A binder at this site has to cover small, largely nonpolar patches of helix surface while accommodating the charged arginines and exposed backbone around them. The target is a HEAT repeat protein from Myxococcaceae. All structures and effects on binding described here were computed, with each outcome judged from a predicted interface and none measured.

Target sequence: MLCAVLLASSGGLARMHTTPTSEPPITTGAPSPGSDVQAQVLALLEDPRNAASPEAEWKRLGPAAVPVLSELVMNPSAPPYRRTRAVSSLALVDPTGAAMPLQKVLEDAKAPAEVRASAAGALGLCLGLDAIPTLISRLEDRESEVREAVAVALGRLGGKEARQALEDRLPLEERALVREALQRGLTLVEP

Starting minibinder, 93 residues: MTKKEIKEELEEVVDELEEMFSYLDSLPEIDNETLKEFGLESPKPTYIYSVQLEFLLTEAEMKGFKKLEKQIKRVTKIMRRVEIRAFKQIRKN

The two are predicted to dock like this:
């Protein structure tokens, strides 16, 4: 089954044929080449067809998207859904450079829960096992959505430390959905 | 794009994901040949699918496509079951 491949091709082709040529002349907030990239990044984050191929579209745009995505990740004035999309997109485009902004957002109590939750999964992708200490510290986040995402991220990473942290958190957790996520994480880490 | 065109695009993507994950969920086990065929040999692909499903859900919610919202949530639960079985096989390797 090649559903992922088919989804990638449809997203990329549709975008190239439908992009209007005159809309990106707004240049405030970025240099001239940067404003064109900024418009392309925003268009990708809002394009429903990008749902078919999230990674391929960002690879085509390349590293020029990174500063724009990083700014959106940390921008408290941006709508939370856009920040969430920027989080995952940044992790796919530049996993090495994404680690610092993602860690900052995950640890920022003022950031919306859905943005912090997205950062937990993205940080695991970017840092691998090196994300485990930060993720463990967030198992006590005040928002159940974040604790849930952290449990899943730890389960995907695996290892003795992740397993122990999930085991230690489970008896303390009072929210049913979070307990379910902790149990899924424990199932994922077990041999 | 019109709202109708957007709905049709999202429905096509969600239907394809539902078909794939339902098939994988129906298997008695997920072996290495299946992991390779579906590109599930590491944790990254299921993370990417989770990102895709979140994008789709947000779009359906913002546009008010309630039936599609329910479908996306169902597909997400199926994907999570498949993920567990795929990871168990990956870790045997």
């Amino acid at each position: 089954m090649l559903c992922a491949v088919l989804l990638a091709s449809s997203g990329g082709l549709a975008r190239m044929h439908t992009t209007p040529t005159s809309e990106p002349p707004i240049t405030t907030g970025a240099p001239s080449p940067g404003s064109d990239v900024q418009a392309q990044v925003l268009a990708l984050l809002e394009d429903p067809r990008n749902a078919a191929s999230p990674e391929a579209e960002w690879k085509r745009l390349g590293p020029a998207a990174v500063p724009v995505l990083s700014e959106l990740v940390m921008n408290p004035s941006a709508p939370p859904y856009r920040r969430t999309r920027a989080v995952s997109s940044l992790a796919l485009v530049d996993p090495t450079g994404a680690a610092m902004p993602l860690q900052k957002v995950l640890e920022d109590a003022k950031a919306p829960a859905e943005v912090r939750a997205s950062a937990a999964g993205a940080l695991g992708l970017c840092l691998g096992l090196d994300a485990i200490p930060t993720l463990i510290s967030r198992l006590e986040d005040r928002e159940s959505e974040v604790r849930e995402a952290v449990a899943v991220a730890l389960g995907r990473l695996g290892g003795k430390e992740a397993r122990q942290a999930l085991e230690d958190r489970l008896p303390l957790e009072e929210r049913a959905l979070v307990r379910e996520a902790l149990q899924r994480g424990l199932t994922l880490v077990e041999p | 794009m019109t709202k109708k065109e957007i709905k049709e695009e999202l429905e096509e993507v969600v239907d394809e994901l539902e078909e794939m994950f339902s098939y994988l969920d129906s298997l008695p086990e997920i072996d290495n040949e299946t992991l390779k065929e579906f590109g599930l040999e590491s944790p990254k692909p299921t993370y990417i699918y989770s990102v895709q499903l979140e994008f789709l859900l947000t779009e359906a919610e913002m546009k008010g496509f309630k039936k599609l919202e329910k479908q996306i949530k169902r597909v997400t639960k199926i994907m999570r079951r498949v993920e567990i079985r795929a990871f168990k096989q990956i870790r045997k390797n």

Each step mutated the baseline, meaning the best binder up to that point.

## Step 1: Positions 59 and 80

Glutamate 59 to proline with arginine 80 to lysine ranked far worse than the start. Binder Glu59 had formed a salt bridge with target Arg85, while binder Arg80 lay against the like-charged target Arg184. The variant could not be placed reliably. Proline may have disrupted binder helix 3, though neither mutation was tested alone.

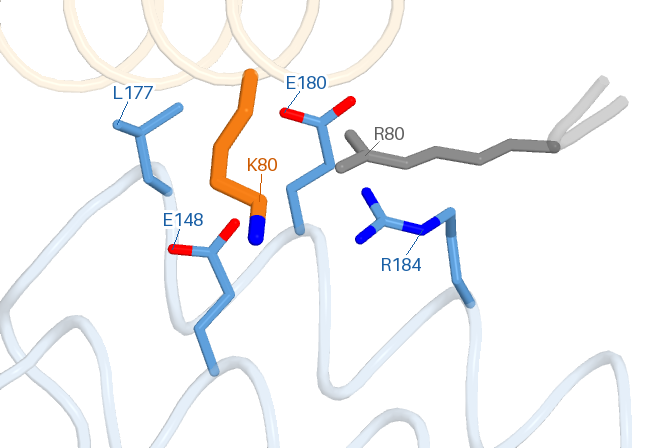
Arginine 80 to lysine, with the variant overlaid on the earlier pose near target Glu180 and Arg184, shows the old side chain in gray, the new in orange and target residues in blue. Here and below, any dashes link polar atoms that lie close in one sampled model; only those that persist from model to model count as bonds in the text.

## Step 2: Position 48

The predicted effect of isoleucine 48 to asparagine was negative. On binder helix 3, Ile48 had grazed target Pro54, Glu55 and Leu92; asparagine only brushed the latter two, and the binder shifted. A polar amide probably suited the neighborhood of target Leu92 less well than a hydrocarbon did.

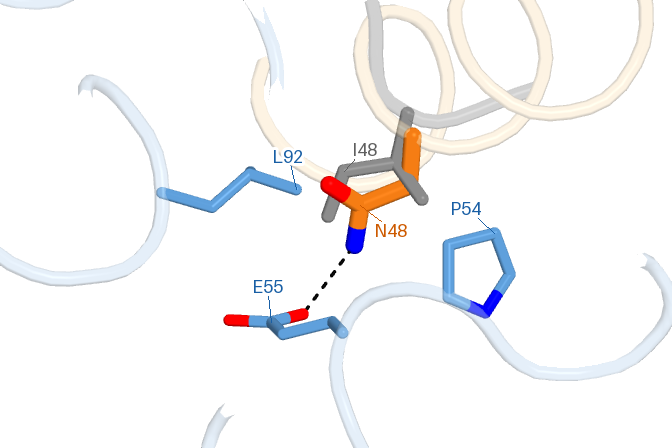
Isoleucine 48 to asparagine is shown beside target Pro54, Glu55 and Leu92.

## Step 3: Positions 10 and 91

Leucine 10 to alanine plus arginine 91 to leucine ranked worse. In binder helix 1, alanine lost the packing against target Pro48. In helix 4, leucine could not replace arginine's hydrogen bonds to the backbone of target Gly155, Arg156 and Leu188. Either loss could have contributed.

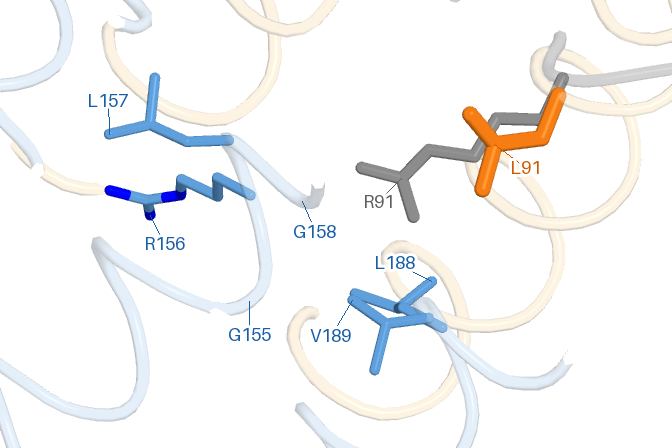
Arginine 91 to leucine appears with target Gly155, Arg156 and Leu188.

## Step 4: Positions 55 and 56

Mutating phenylalanine 55 to histidine and leucine 56 to threonine had a strongly negative predicted effect. Both helix 3 residues had rested on target Ala51, with the phenylalanine also covering target Asp47, Pro48 and Arg85. No dependable arrangement emerged for the variant, plausibly because smaller, more polar side chains eroded this hydrophobic patch.

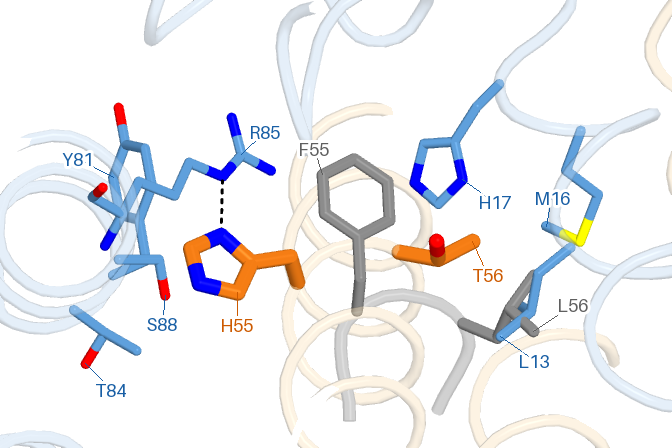
Phenylalanine 55 to histidine and leucine 56 to threonine are drawn with target Tyr81, Thr84 and Arg85.

## Step 5: Positions 49 and 55

Tyrosine 49 to leucine with phenylalanine 55 to tyrosine left the ranking about level. Binder position 49 had no consistent target contact in either form. Binder Tyr55 still packed against target Ala51 and Arg85 and added hydrogen bonds to the backbone of target Leu44, Leu45 and Asp47. Binder Gln52 lost its hold on target Ala51, perhaps offsetting that gain.

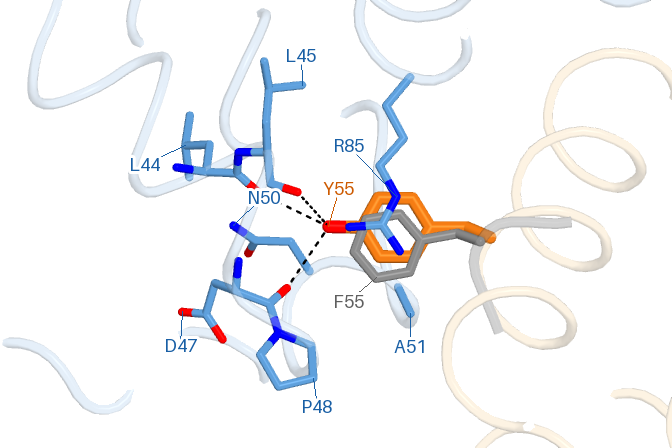
Phenylalanine 55 to tyrosine is shown among target Leu44, Leu45, Asp47 and Arg85.

## Step 6: Position 10

Leucine 10 to isoleucine was predicted to be neutral, so the start remained the baseline. The binder moved, and this residue stopped packing against target Pro48. That contact therefore looked dispensable, which pointed toward binder Arg91 as the costlier loss in step 3.

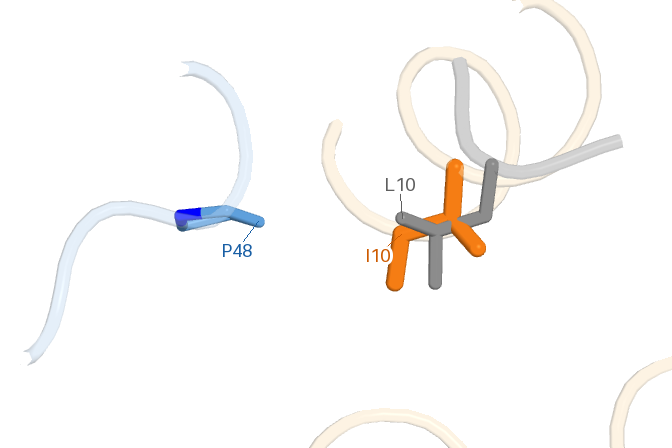
Leucine 10 to isoleucine is drawn with target Pro48.

## Step 7: Position 51

Valine 51 to glutamate ranked better and was carried forward. Both side chains lay against target Ser88 from binder helix 3, but the pose changed: binder Glu9 gained a salt bridge to target Arg49, while binder Thr58 and Ile84 lost packing. A carboxylate may suit the nearby target serines better than valine, although the residue's own contacts did not explain the gain.

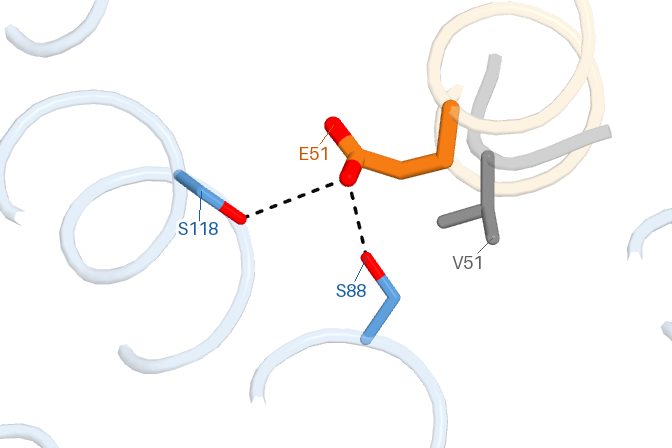
Valine 51 to glutamate appears beside target Ser88 and Ser118.

## Step 8: Position 49

Against the new baseline, tyrosine 49 to valine ranked far worse. Valine touched target Leu2 where tyrosine had no regular partner, but the shifted binder lost contacts with target Asp47, Pro48 and Arg49. Since leucine had been tolerated in step 5, valine's smaller, beta-branched side chain may have supported helix 3 poorly.

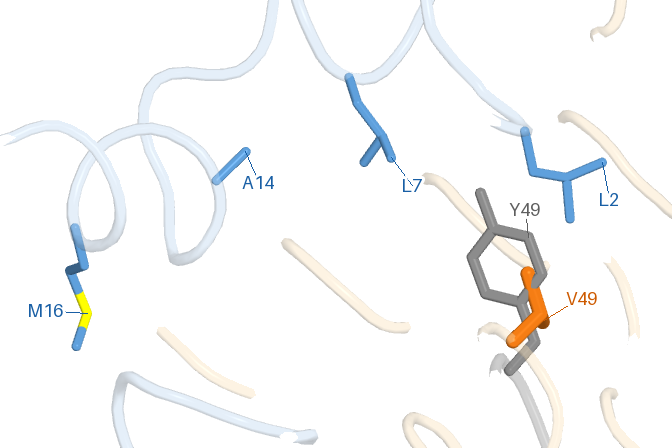
Tyrosine 49 to valine is shown with target Leu2, Leu7, Ala14 and Met16.

## Step 9: Positions 48 and 54

Together, isoleucine 48 to phenylalanine and glutamate 54 to lysine had a positive predicted effect, and both joined the baseline. Where isoleucine had packed only on target Leu92, the ring also reached target Ser88 and Leu125. Binder position 54 went from no stable contact to skimming target Ser118. Broader hydrophobic coverage was a plausible cause, but the charge reversal was not tested separately.

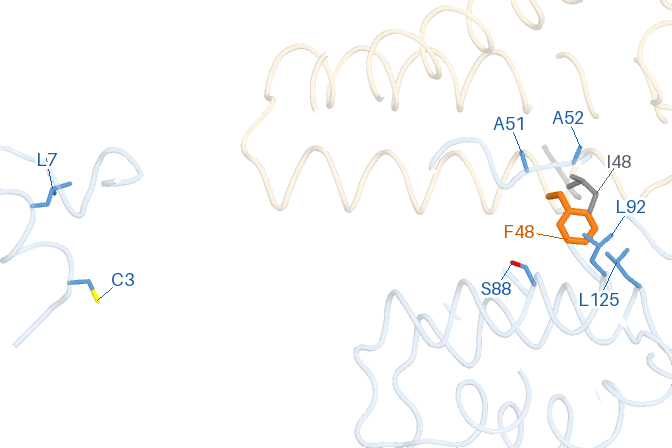
Isoleucine 48 to phenylalanine is drawn among target Ser88, Leu92 and Leu125.

## Step 10: Positions 13 and 47

Valine 13 to aspartate combined with tyrosine 47 to isoleucine ranked far worse. Aspartate gave up valine's packing on target Pro48 and Arg49, and binder helix 1 lost its salt bridges to that arginine. Binder Tyr47 had covered target Ser88, Gly121, Ala122 and Leu125 and hydrogen-bonded to Ser118; isoleucine met only target Leu125 and Arg156. Both patches suffered, so the cause could not be assigned.

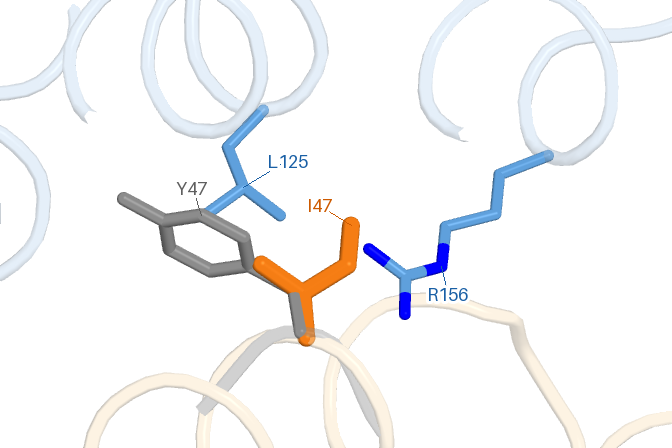
Tyrosine 47 to isoleucine appears with target Leu125 and Arg156, with the old binder overlaid on the new pose.

## Step 11: Position 80

Arginine 80 to tryptophan made no appreciable difference to the ranking and was not kept. Tryptophan preserved the packing on target Arg184 while removing the neighboring positive charge, suggesting that this repulsion had cost little.

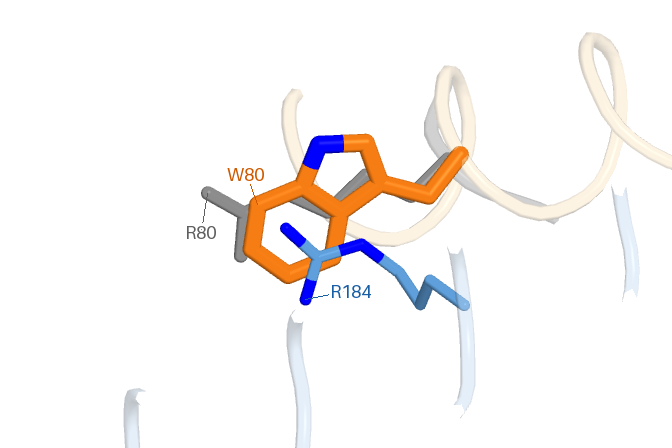
Arginine 80 to tryptophan is shown beside target Arg184.

## Step 12: Positions 9 and 91

With glutamate 9 to proline and arginine 91 to lysine, the design ranked about the same, and the baseline stood. Binder position 9 lost both its packing on target Pro48 and its like-charge approach to target Asp47. Binder Lys91 hydrogen-bonded to the backbone of target Leu188, Val189 and Glu190, so another long, positive donor apparently could stand in for arginine.

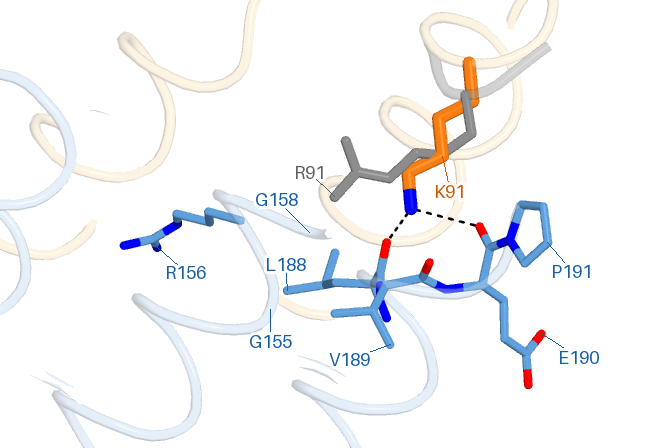
Arginine 91 to lysine is drawn with target Gly155, Arg156, Leu188, Val189 and Glu190.

## Step 13: Positions 59 and 87

The predicted effect was negative for glutamate 59 to asparagine with phenylalanine 87 to aspartate. Asparagine removed a like-charge pairing with target Glu46. In binder helix 4, Asp87 kept contact with target Arg156 and Leu188 and added a salt bridge to the arginine. However, the pose moved and binder Phe48 lost target Leu125. The charge pair may have been a poor exchange for a broad aromatic face.

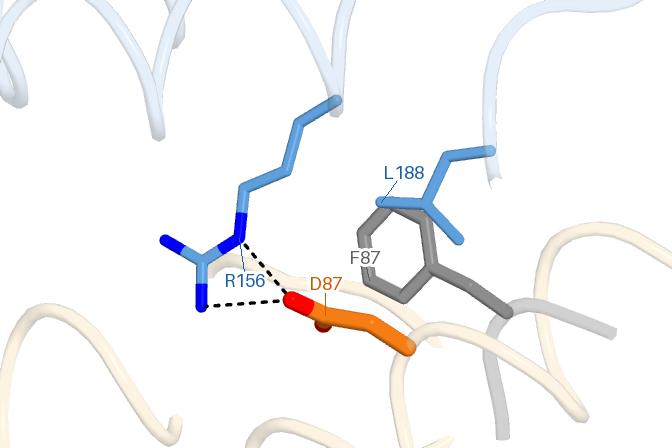
Phenylalanine 87 to aspartate appears beside target Arg156 and Leu188.

## Step 14: Positions 44 and 47

Lysine 44 to arginine and tyrosine 47 to phenylalanine were jointly neutral in the ranking, and neither was retained. Binder position 44 stayed against target Leu125. Binder Phe47 lost the hydrogen bonds to target Ser118 but still covered target Gly121, Ala122 and Leu125, suggesting that the ring mattered more than its hydroxyl.

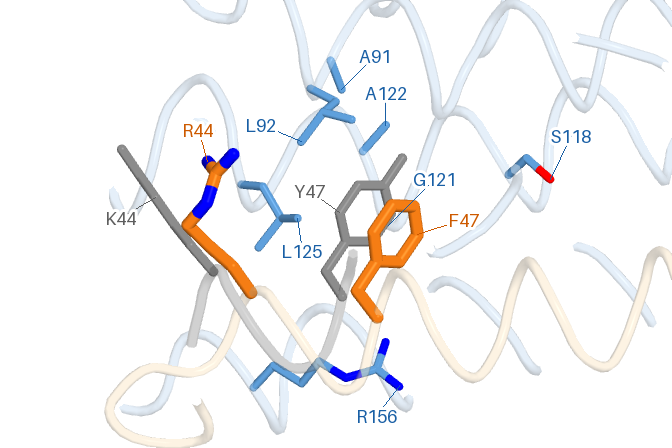
Tyrosine 47 to phenylalanine and lysine 44 to arginine are shown with target Ser118, Gly121, Ala122 and Leu125.

## Step 15: Positions 1 and 91

Methionine 1 to valine paired with arginine 91 to serine ranked worse. The binder's first residue had no persistent target contact before or after. Binder Ser91 still touched target Pro191 but lacked arginine's hydrogen bonds to the target backbone. Serine was probably too short, a reading consistent with the leucine and lysine variants.

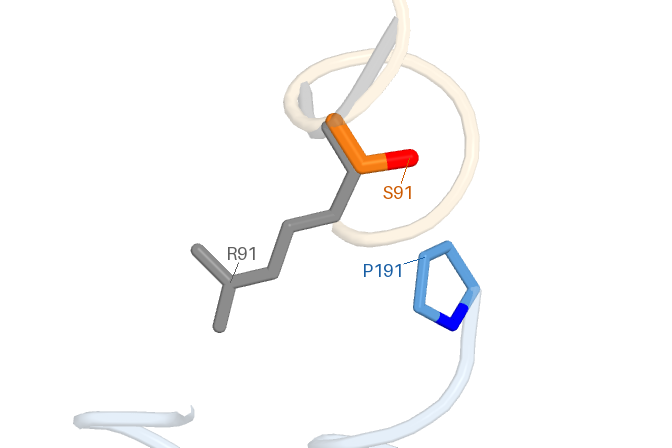
Arginine 91 to serine is drawn near target Pro191, with the old binder superimposed on the new pose.

## Step 16: Positions 55 and 83

A large negative predicted effect followed phenylalanine 55 to glycine and glutamate 83 to isoleucine. Glycine surrendered the ring's packing on target Glu46, Pro48 and Arg85 and may have loosened binder helix 3. Isoleucine lost the salt bridge to target Arg156 and scarcely reached target Leu188. The two costs could not be separated.

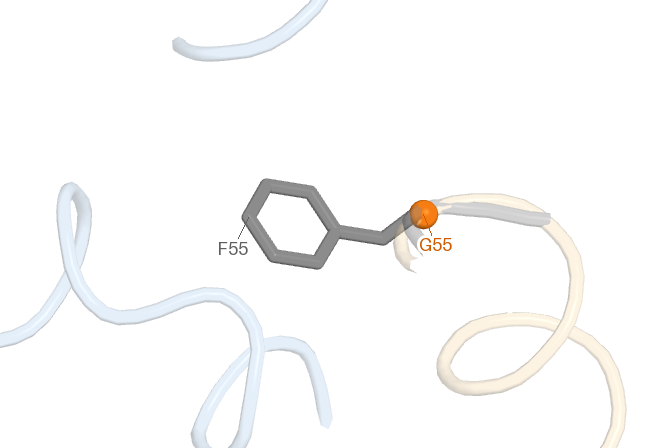
Phenylalanine 55 to glycine is shown with the old binder overlaid on the new pose and no target residue near enough to draw.

## Step 17: Positions 19 and 46

Glutamate 19 to phenylalanine with threonine 46 to phenylalanine ranked better and became the baseline. Their own contacts did not explain why: binder position 19 still had no steady partner, and position 46 still only grazed target Arg156. The effect may have been indirect, since binder Pro43 gained packing and binder Ser50 a hydrogen bond with that arginine, while binder Glu37 reached target Met1.

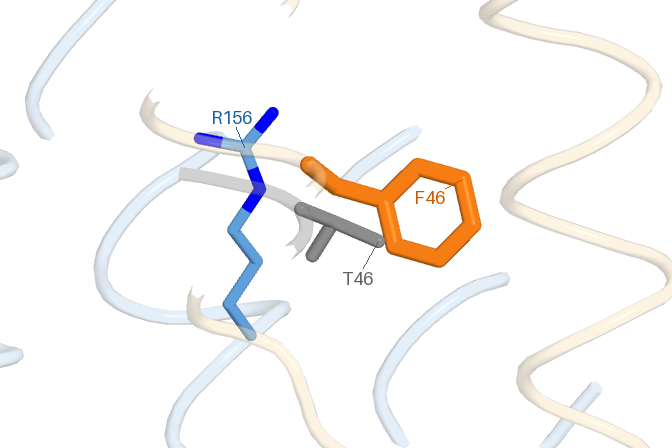
Threonine 46 to phenylalanine appears beside target Arg156.

## Step 18: Positions 37 and 47

Glutamate 37 to lysine plus tyrosine 47 to phenylalanine left the ranking essentially unchanged and was not adopted. In binder helix 2, lysine dropped the contact with target Met1. Binder Phe47 kept the packing on target Ser88, Gly121, Ala122 and Leu125, and the hydrogen bonds to target Ser118 again seemed expendable.

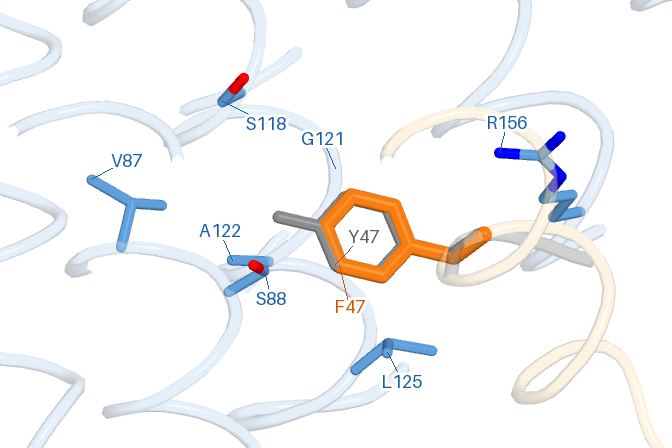
Tyrosine 47 to phenylalanine is drawn among target Ser88, Ser118, Gly121, Ala122 and Leu125.

## The resulting design

The best design overall came from step 17 and ranked far better than the start, with a confidently predicted interface. It carried glutamate 19 to phenylalanine, threonine 46 to phenylalanine, isoleucine 48 to phenylalanine, valine 51 to glutamate and glutamate 54 to lysine.

Final sequence: MTKKEIKEELEEVVDELEFMFSYLDSLPEIDNETLKEFGLESPKPFYFYSEQLKFLLTEAEMKGFKKLEKQIKRVTKIMRRVEIRAFKQIRKN

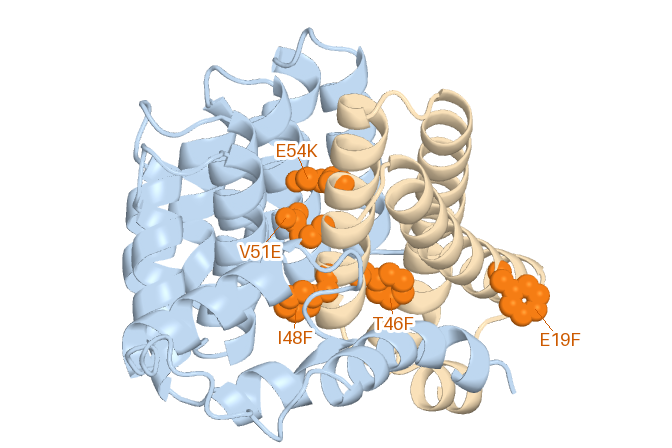
The whole final complex shows the target in pale blue and the binder in pale orange, with side chains that differ from the start as orange spheres.

The predictions favored an aromatic face on binder helix 3: tyrosine or phenylalanine at 47 over target Gly121 and Ala122, phenylalanine at 48 against target Leu92 and Leu125, and phenylalanine or tyrosine at 55 beside target Arg85. They also favored glutamate at binder position 51, the only gain isolated by a single mutation, which ended up hydrogen-bonded to target Ser118.

On binder helix 4, they favored arginine or lysine at 91 to reach the target backbone. Higher-ranked designs also kept binder Glu83 and Phe87 against target Arg156 and Leu188, and the nonpolar binder Val13 against target Pro48, though all this evidence came from paired mutations. Binder positions 9, 10, 37, 44 and 80 tolerated some change.

The predictions argued against valine at binder position 49 and asparagine at 48 and, less directly, against proline or glycine in helix 3, a short or nonpolar residue at 91, and trading interface rings for smaller or charged side chains.